The target is the heme-binding domain of probable cytochrome b5 2 from Schizosaccharomyces pombe: EKTITVEEVLKHNTRDDLYIVVKDKVYDISKFLDAHPGGEEVLVDLAGRDASGPFEDVGHSEDAQELLEKFYIGNLL

The starting binder is an antibody Fv: VH: EVQLQQSGAELARPGASVKLSCKASGYTFTKSEIQWVKQRPGQGLEWIGAIDPNSGKARYIQNFKGKATLTADKSSSTAYMQLSSLASEDSAVYYCARAPILLLYVIVDYWGQGTSVTVSS VL: DIVMTQSPASLSMAIGEKVTIRCITSTDIGFVLNWYQQKPGEPPKLLISEATKLRPGVPSRFSSSGYGTDFVFTIENMLSEDVADYYCLQLFLLPLTFGGGTKLEIK

The predicted pose of the binder on its target:
């Protein structure tokens, strides 16, 4: 069970090194960004930040959180 | 109301180029991608590529690299696809479609009416 | 590229019968799959997004289930207006890829 600080998350904010936070969990989506259908710029804008609001605003279901778990790396401290 | 209005039918000679347009309205143009899809008569749907109107970045399926060029004009909310070196196999209906961006994927939800391209020998 | 195997390629059904169309993907795409209806001379219309989410205004006789690699699209109680071509589309990874389509006709 890994914990990651807000300071550490904020360091990962580029196209090649991209962390986001949803509901206090930290996700590394770096390796899928180039193959990701669209939205690259939106994801880069959320890099290193809490994406919970945007995640809810776009209407992601509970199933969307299960998909997101494929990129899970730890919990926010 | 979301609308994608595509340009009119094109008749072209082999080897020519055509530039198709797709004018968007009813939504914030830069918050969605524009997808392009080919359909030959009596055939299925084939994804060509997509463009992010905000950055101008485009992605293409391999078969269309060098064949199609995608651009977008933010000021007119219009996306374009240029098809080069036209051949008979390029005769098809070409659709543009809107893809609102969710964080992990896109949803292609609204389609233009299609533009027919006919390449005559 | 993710290969989408859609079956059957064509289907003849009587009014009131249940229609079943299947889409098998070459890799796990989670739920990131759409179903489209296309009538002659018209663009595709999105019926179902995210594998199971019925779009606003789409009749409840349409449904879909599945996750991962195996997806099933269903029309309960077929109507004449359901005569169309149907396509699945995966939107998980580029390039986006369509199934080969299913032509639905009245028997």
């Amino acid at each position: 069970e890994k914990t990651i600080t807000v300071e550490e998350v904020l360091k990962h904010n580029t196209r090649d090194d991209l962390y986001i936070v949803v509901k206090d969990k930290v996700y590394d989506i770096s390796k899928f960004l180039d193959a990701h259908p669209g939205g690259e710029e939106v994801l880069v804008d959320l890099a290193g930040r809490d994406a919970s609001g945007p995640f809810e605003d776009v209407g992601h279901s509970e199933d969307a959180q299960e998909l997101l778990e494929k990129f899970y790396i730890g919990n926010l401290l | 109301e979301v609308q994608l209005q595509q340009s009119g039918a094109e008749l072209a000679r082999p080897g020519a180029s055509v530039k198709l347009s797709c004018k968007a309205s009813g939504y914030t143009f830069t918050k969605s991608e524009i997808q392009w899809v080919k359909q030959r008569p009596g055939q299925g749907l084939e994804w060509i590529g997509a463009i992010d109107p905000n950055s101008g970045k485009a992605r293409y399926i391999q078969n269309f690299k060098g064949k199609a060029t995608l651009t977008a004009d933010k000021s007119s909310s219009t996306a374009y696809m240029q098809l080069s070196s036209l051949a008979s196999e390029d005769s098809a209906v070409y659709y543009c479609a809107r893809a609102p961006i969710l964080l992990l994927y896109v949803i292609v939800d609204y389609w233009g009416q299609g533009t027919s391209v006919t390449v005559s020998s | 590229d993710i290969v989408m195997t859609q079956s059957p390629a064509s289907l003849s059904m009587a009014i009131g019968e249940k229609v079943t169309i299947r889409c098998i993907t070459s890799t796990d795409i989670g739920f990131v799959l759409n179903w489209y209806q296309q009538k002659p001379g018209e663009p595709p219309k999105l019926l179902i997004s995210e594998a199971t989410k019925l779009r606003p205004g789409v009749p409840s006789r349409f449904s879909s289930s599945g996750y991962g690699t195996d997806f099933v699209f269903t029309i309960e109680n077929m109507l004449s207006e359901d005569v169309a071509d149907y396509y699945c589309l995966q939107l998980f990874l580029l390039p986006l890829t369509f199934g080969g389509g299913t032509k639905l006709e009245i028997k």

The site combines a loop at H36 to G39, the acidic E40 and E41, and nonpolar residues including L43, F55, L67 and L68. Binder residues are marked heavy or light, and unmarked ones belong to the target. Numbering runs sequentially along each chain, following no antibody scheme.

All structures and outcomes here are computed, and none has been checked by experiment. Each design is compared with the reference, the best so far, initially the starting Fv.

## Design 1

What follows from heavy R59→L + Y105→N + V106→Y, where the arginine pairs with E40, the tyrosine touches H60 and L67, and the valine meets P37?

Predicted binding is reduced, and no reliable pose emerges. A lost salt bridge, lost aromatic packing or crowding at P37 could each be responsible.

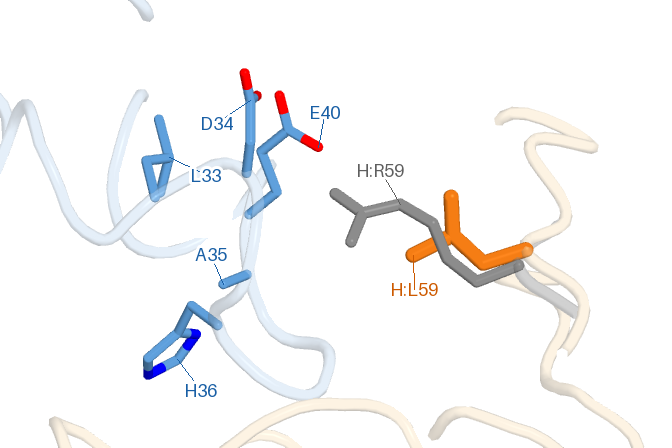
Heavy R59→L overlaid on the reference pose near D34, H36 and E40, with the old side chain gray, the new orange and target residues blue. The close-ups each come from a single predicted structure, whose polar contacts are dashed; the text goes by what most predictions agree on, which may be fewer bonds.

## Design 2

Heavy N54 only grazes E41, as heavy I101 does G39, V42 and V58. What does heavy N54→R + I101→M do?

It leaves predicted binding essentially unchanged, and the reference stays. The arginine just reaches D45 and the methionine G38, apparently exchanging one marginal set of contacts for another.

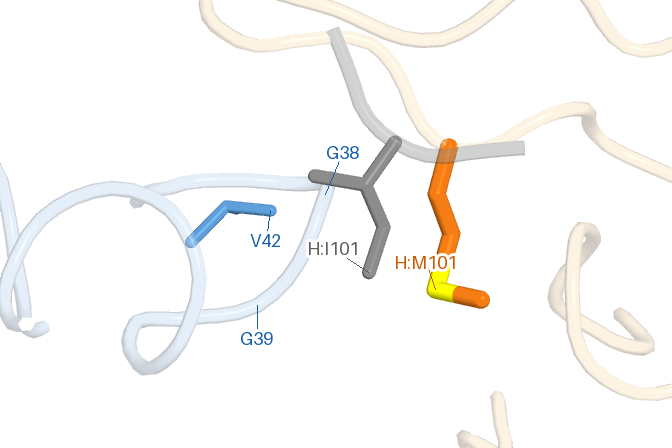
Heavy I101→M beside G38, G39 and V42.

## Design 3

Heavy L103 lies against V42, L43, L46, P54 and F55, and heavy L104 against F55 and L68. How does heavy L103→F + L104→G fare?

Predicted binding is reduced, with no dependable placement. Phenylalanine may fit this nonpolar patch poorly, while glycine removes a side chain and may loosen the loop.

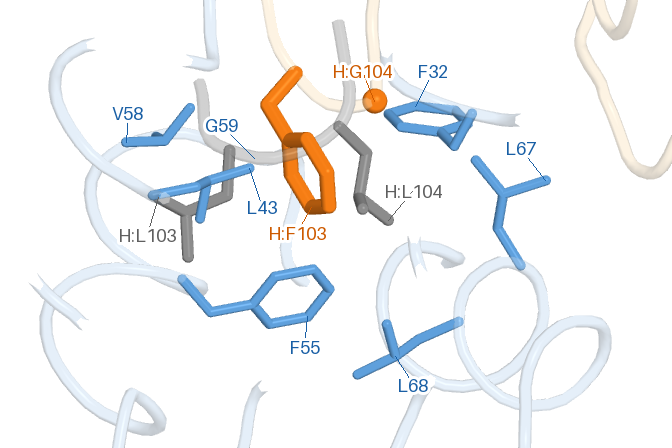
Heavy L103→F + L104→G among L43, F55, L67 and L68.

## Design 4

What about heavy D52→H + light F31→K, given that the aspartate sits near the like-charged E41 and the phenylalanine covers D63, A64 and L67?

The pair reduces predicted binding and leaves the pose uncertain. Losing the ring against L67 may outweigh any relief of charge repulsion.

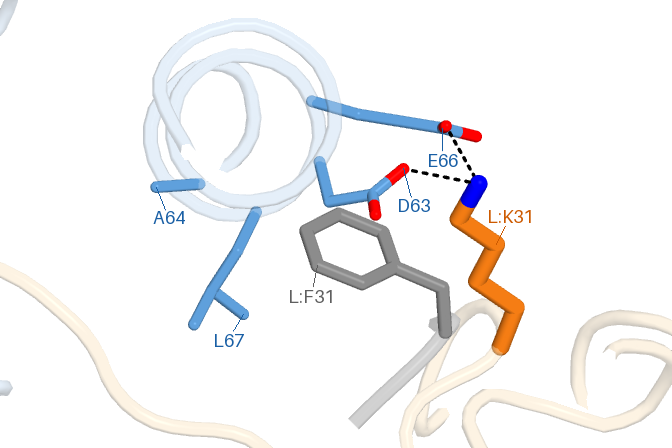
Light F31→K near D63, A64 and L67.

## Design 5

Heavy D52 neighbors E41, heavy I101 skims G39, V42 and V58, and heavy Y105 rests on H60 and L67. What comes of heavy D52→N + I101→Y + Y105→L?

Reduced predicted binding results, without a trustworthy pose. As in design 1, losing heavy Y105 is a possible cause, though the new tyrosine could also be too bulky.

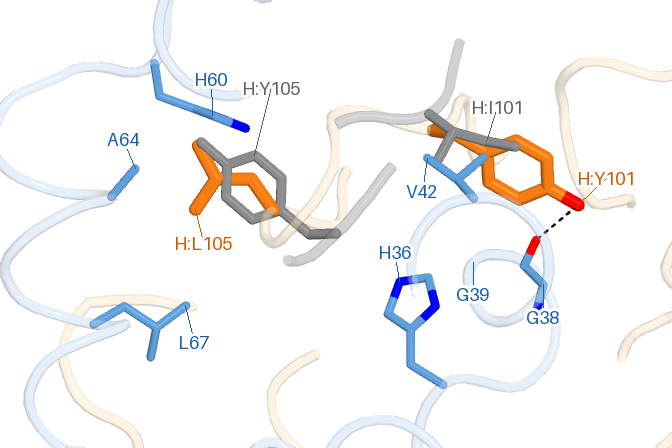
Heavy I101→Y + Y105→L with G38, V42, H60 and L67.

## Design 6

How does heavy D52→W + light F31→I do, replacing the charge near E41 and the ring over D63, A64 and L67?

Predicted binding is reduced, and the complex cannot be modelled with confidence. Tryptophan may crowd the site, or isoleucine may not reproduce the ring's flat contact.

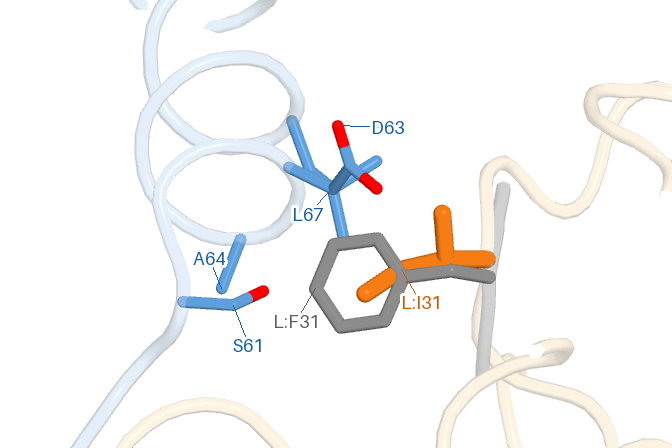
Light F31→I near D63, A64 and L67.

## Design 7

Heavy D52 is near E41, heavy L102 contacts V58 and H60, and light L91 brushes P37. What happens with heavy D52→N + heavy L102→K + light L91→D?

Predicted binding is improved, and all three replacements enter the reference. The asparagine grazes G38 and E41, the lysine keeps H60, and the aspartate still brushes P37. Heavy R59 gains a hydrogen bond to the P37 backbone. Removing repulsion with E41 plausibly helps, although the same asparagine is not enough in design 5.

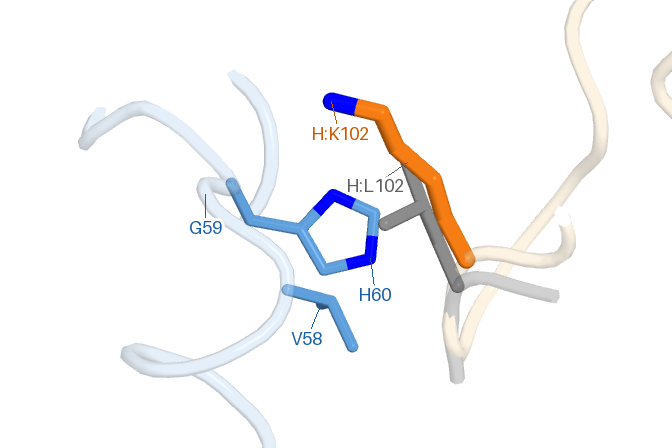
Heavy L102→K beside V58, G59 and H60.

## Design 8

Heavy V106 sits on P37, light D28 pairs with K70, and light K53 just reaches S61. Where does heavy V106→W + light D28→K + light K53→Y lead?

Predicted binding is greatly reduced, with no settled pose. Likely contributors are a salt bridge turned into repulsion and, as in design 1, a large ring beside P37.

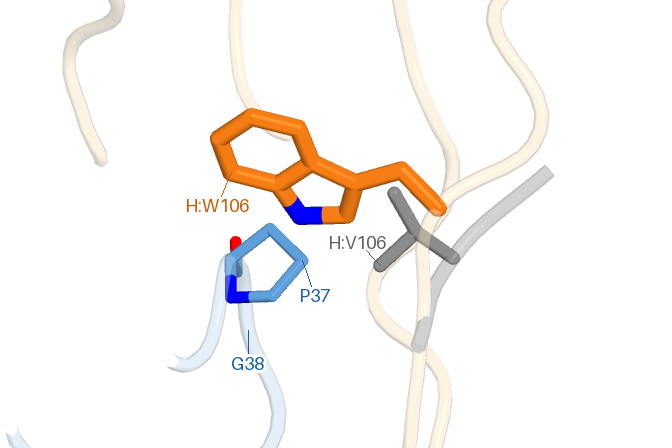
Heavy V106→W beside P37 and G38.

## Design 9

Heavy L104 now contacts F55, H60, L67 and L68, while light L93 touches F32 and A35. What is the effect of heavy L104→W + light L93→V?

This design shows reduced predicted binding. The valine keeps both contacts, while the tryptophan loses L67 and reaches I20, I29 and L43. Its bulk may strain the fit, so wider contact need not mean better packing.

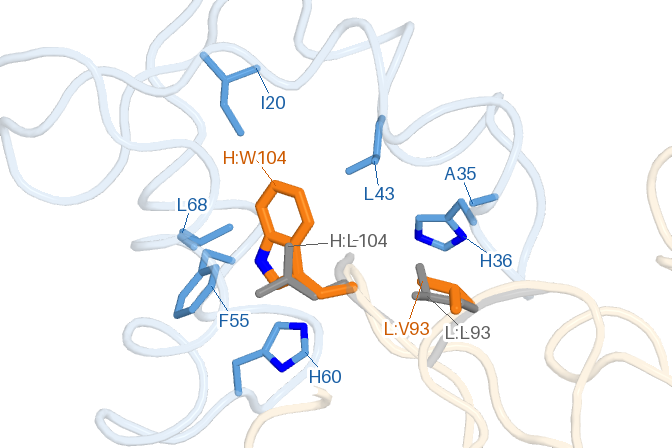
Heavy L104→W + light L93→V with I20, A35, L43 and F55.

## Design 10

What does heavy E33→N + light F92→Y bring, where the glutamate lies against G38 and the phenylalanine against K70?

It brings improved predicted binding, and both replacements are kept. The asparagine hydrogen-bonds to the backbone of P37 and G38, while the tyrosine makes only glancing contacts. Heavy N52 gains a hydrogen bond to E41, though heavy R59 loses its bonds to the target backbone. A neutral amide probably suits the loop because it can donate hydrogen bonds, which a carboxylate cannot.

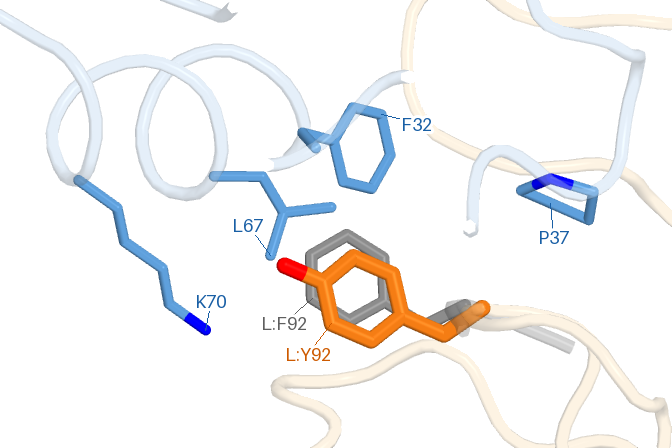
Light F92→Y among F32, P37, L67 and K70.

## Design 11

Heavy N52 bonds to E41, heavy I101 meets G38 and V42, and light L96 skims P37. How does heavy N52→R + heavy I101→V + light L96→Y turn out?

Predicted binding is sharply reduced, and no pose is convincing. Despite its complementary charge, arginine may be too long to replace the amide at E41, and tyrosine may crowd P37.

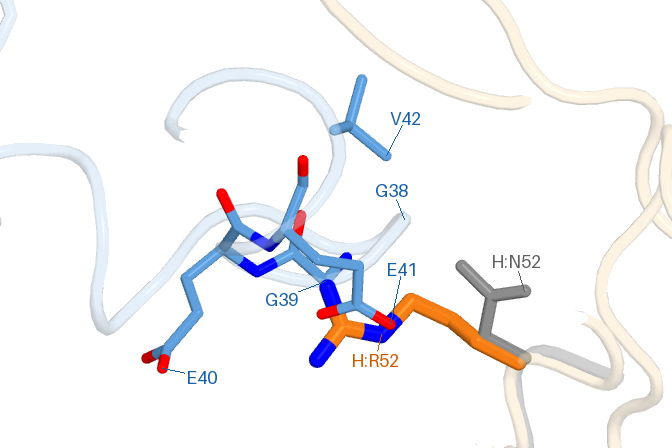
Heavy N52→R overlaid on the reference pose near G38, E40 and E41.

## Design 12

Heavy F29 has no stable target contact, heavy I101 meets G38 and V42, and light L93 touches F32 and A35. What of heavy F29→I + heavy I101→V + light L93→V?

Predicted binding is improved, making this the reference. Heavy V101 keeps both contacts and light V93 keeps A35. Heavy L103 gains I20 and L68, and the heavy K102 backbone bonds to H36, suggesting that smaller neighbors let the loop settle. The valines also appear in designs 9 and 11, which shifts suspicion to their companions there.

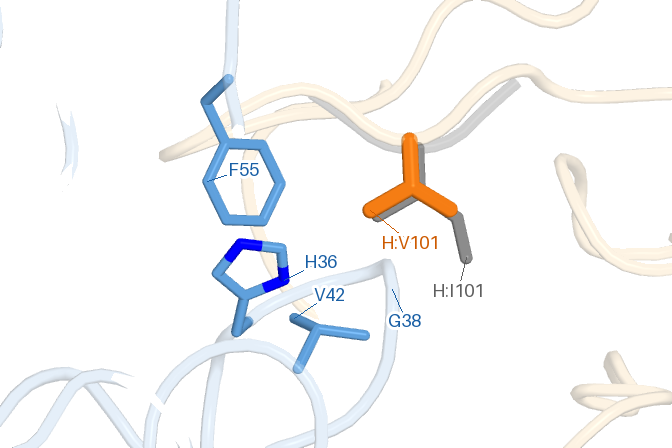
Heavy I101→V with H36, G38, V42 and F55.

## Design 13

Heavy S55 hydrogen-bonds to E41, and light I29 makes no lasting contact. How does heavy S55→F + light I29→L compare?

Its predicted binding is reduced. The phenylalanine lies on E41, V42 and D45, and the leucine grazes L67. E41 loses its hydrogen bonds to both heavy S55 and heavy N52, and nonpolar packing probably compensates poorly.

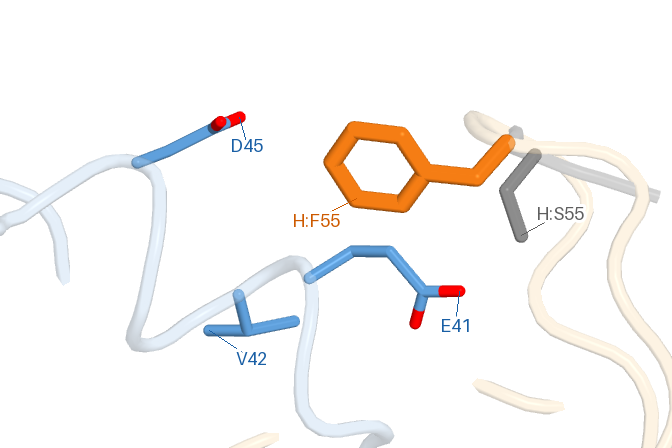
Heavy S55→F beside E41, V42 and D45.

## Design 14

Heavy N33 bonds to G38, heavy L104 nestles among F32, L67, L68 and F71, and light F31 covers D63 and L67. What follows heavy N33→T + heavy L104→P + light F31→R?

A large reduction in predicted binding follows, with the pose unresolved. Proline may distort the loop, but all three replacements alter contact residues, so none can be singled out.

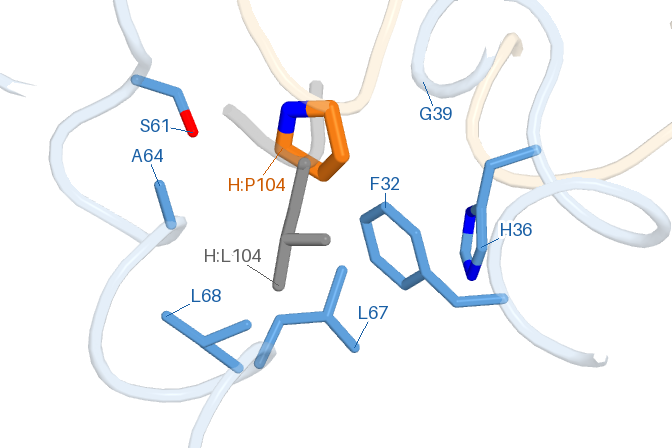
Heavy L104→P near F32, H36, L67 and L68.

## Design 15

Does heavy P100→I + light I29→A matter, when neither original residue consistently touches the target?

Yes, predicted binding is improved, and both are carried forward. Neither new residue makes steady contact, but heavy K31 gains P54 and F55, and light D28 regains K70, while light K53 loses a salt bridge to D63. The loops may have shifted, though the contacts do not establish why.

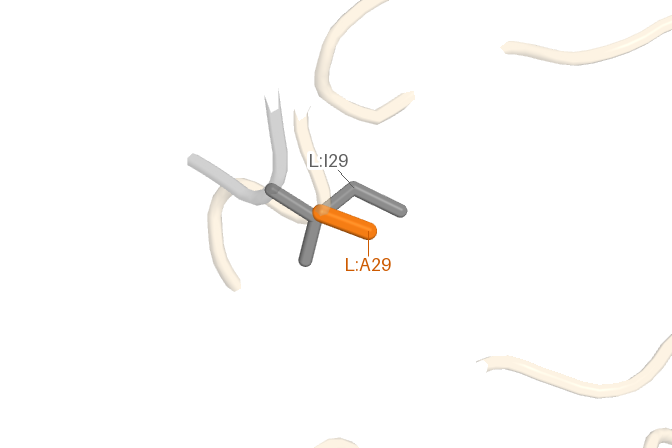
Light I29→A, with no target residue close enough to draw.

## What the target asks of a binder

Design 15 is the best overall, with a confidently modelled interface and predicted binding greatly improved over the start: VH: EVQLQQSGAELARPGASVKLSCKASGYTITKSNIQWVKQRPGQGLEWIGAINPNSGKARYIQNFKGKATLTADKSSSTAYMQLSSLASEDSAVYYCARAIVKLLYVIVDYWGQGTSVTVSS VL: DIVMTQSPASLSMAIGEKVTIRCITSTDAGFVLNWYQQKPGEPPKLLISEATKLRPGVPSRFSSSGYGTDFVFTIENMLSEDVADYYCLQDYVLPLTFGGGTKLEIK

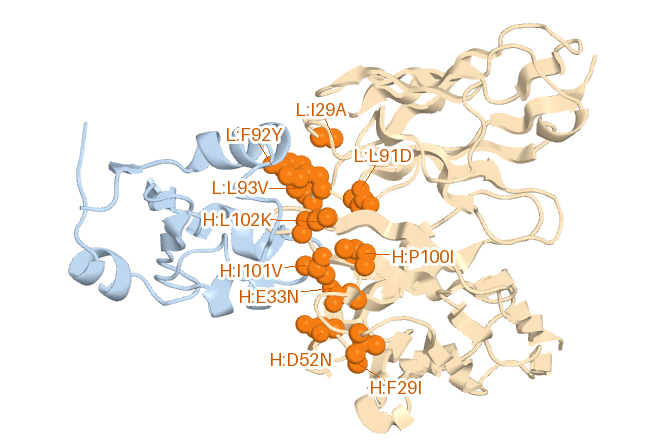
The final complex, with the target pale blue, the binder pale orange and side chains that differ from the start as orange spheres.

The predictions favor leucines at heavy 103 and 104 against the nonpolar patch around F55 and L68, with compact valines at heavy 101 and 106. Aromatic heavy Y105, light F31 and light Y92 cover L67, while light L94 lies along A35 to P37.

Around this core, they favor small, neutral hydrogen bonders: heavy N33 at G38, and heavy N52 and S55 at E41. Salt bridges join heavy R59 to E41, heavy K102 to D57, and light D28 to K70.

They disfavor large rings at heavy 55 or 106, bulky residues at heavy 52, and glycine, proline or tryptophan at heavy 104. Removing the rings over L67 or reversing the charge facing K70 also looks costly. Because every design combines replacements, these preferences for individual positions remain inferences.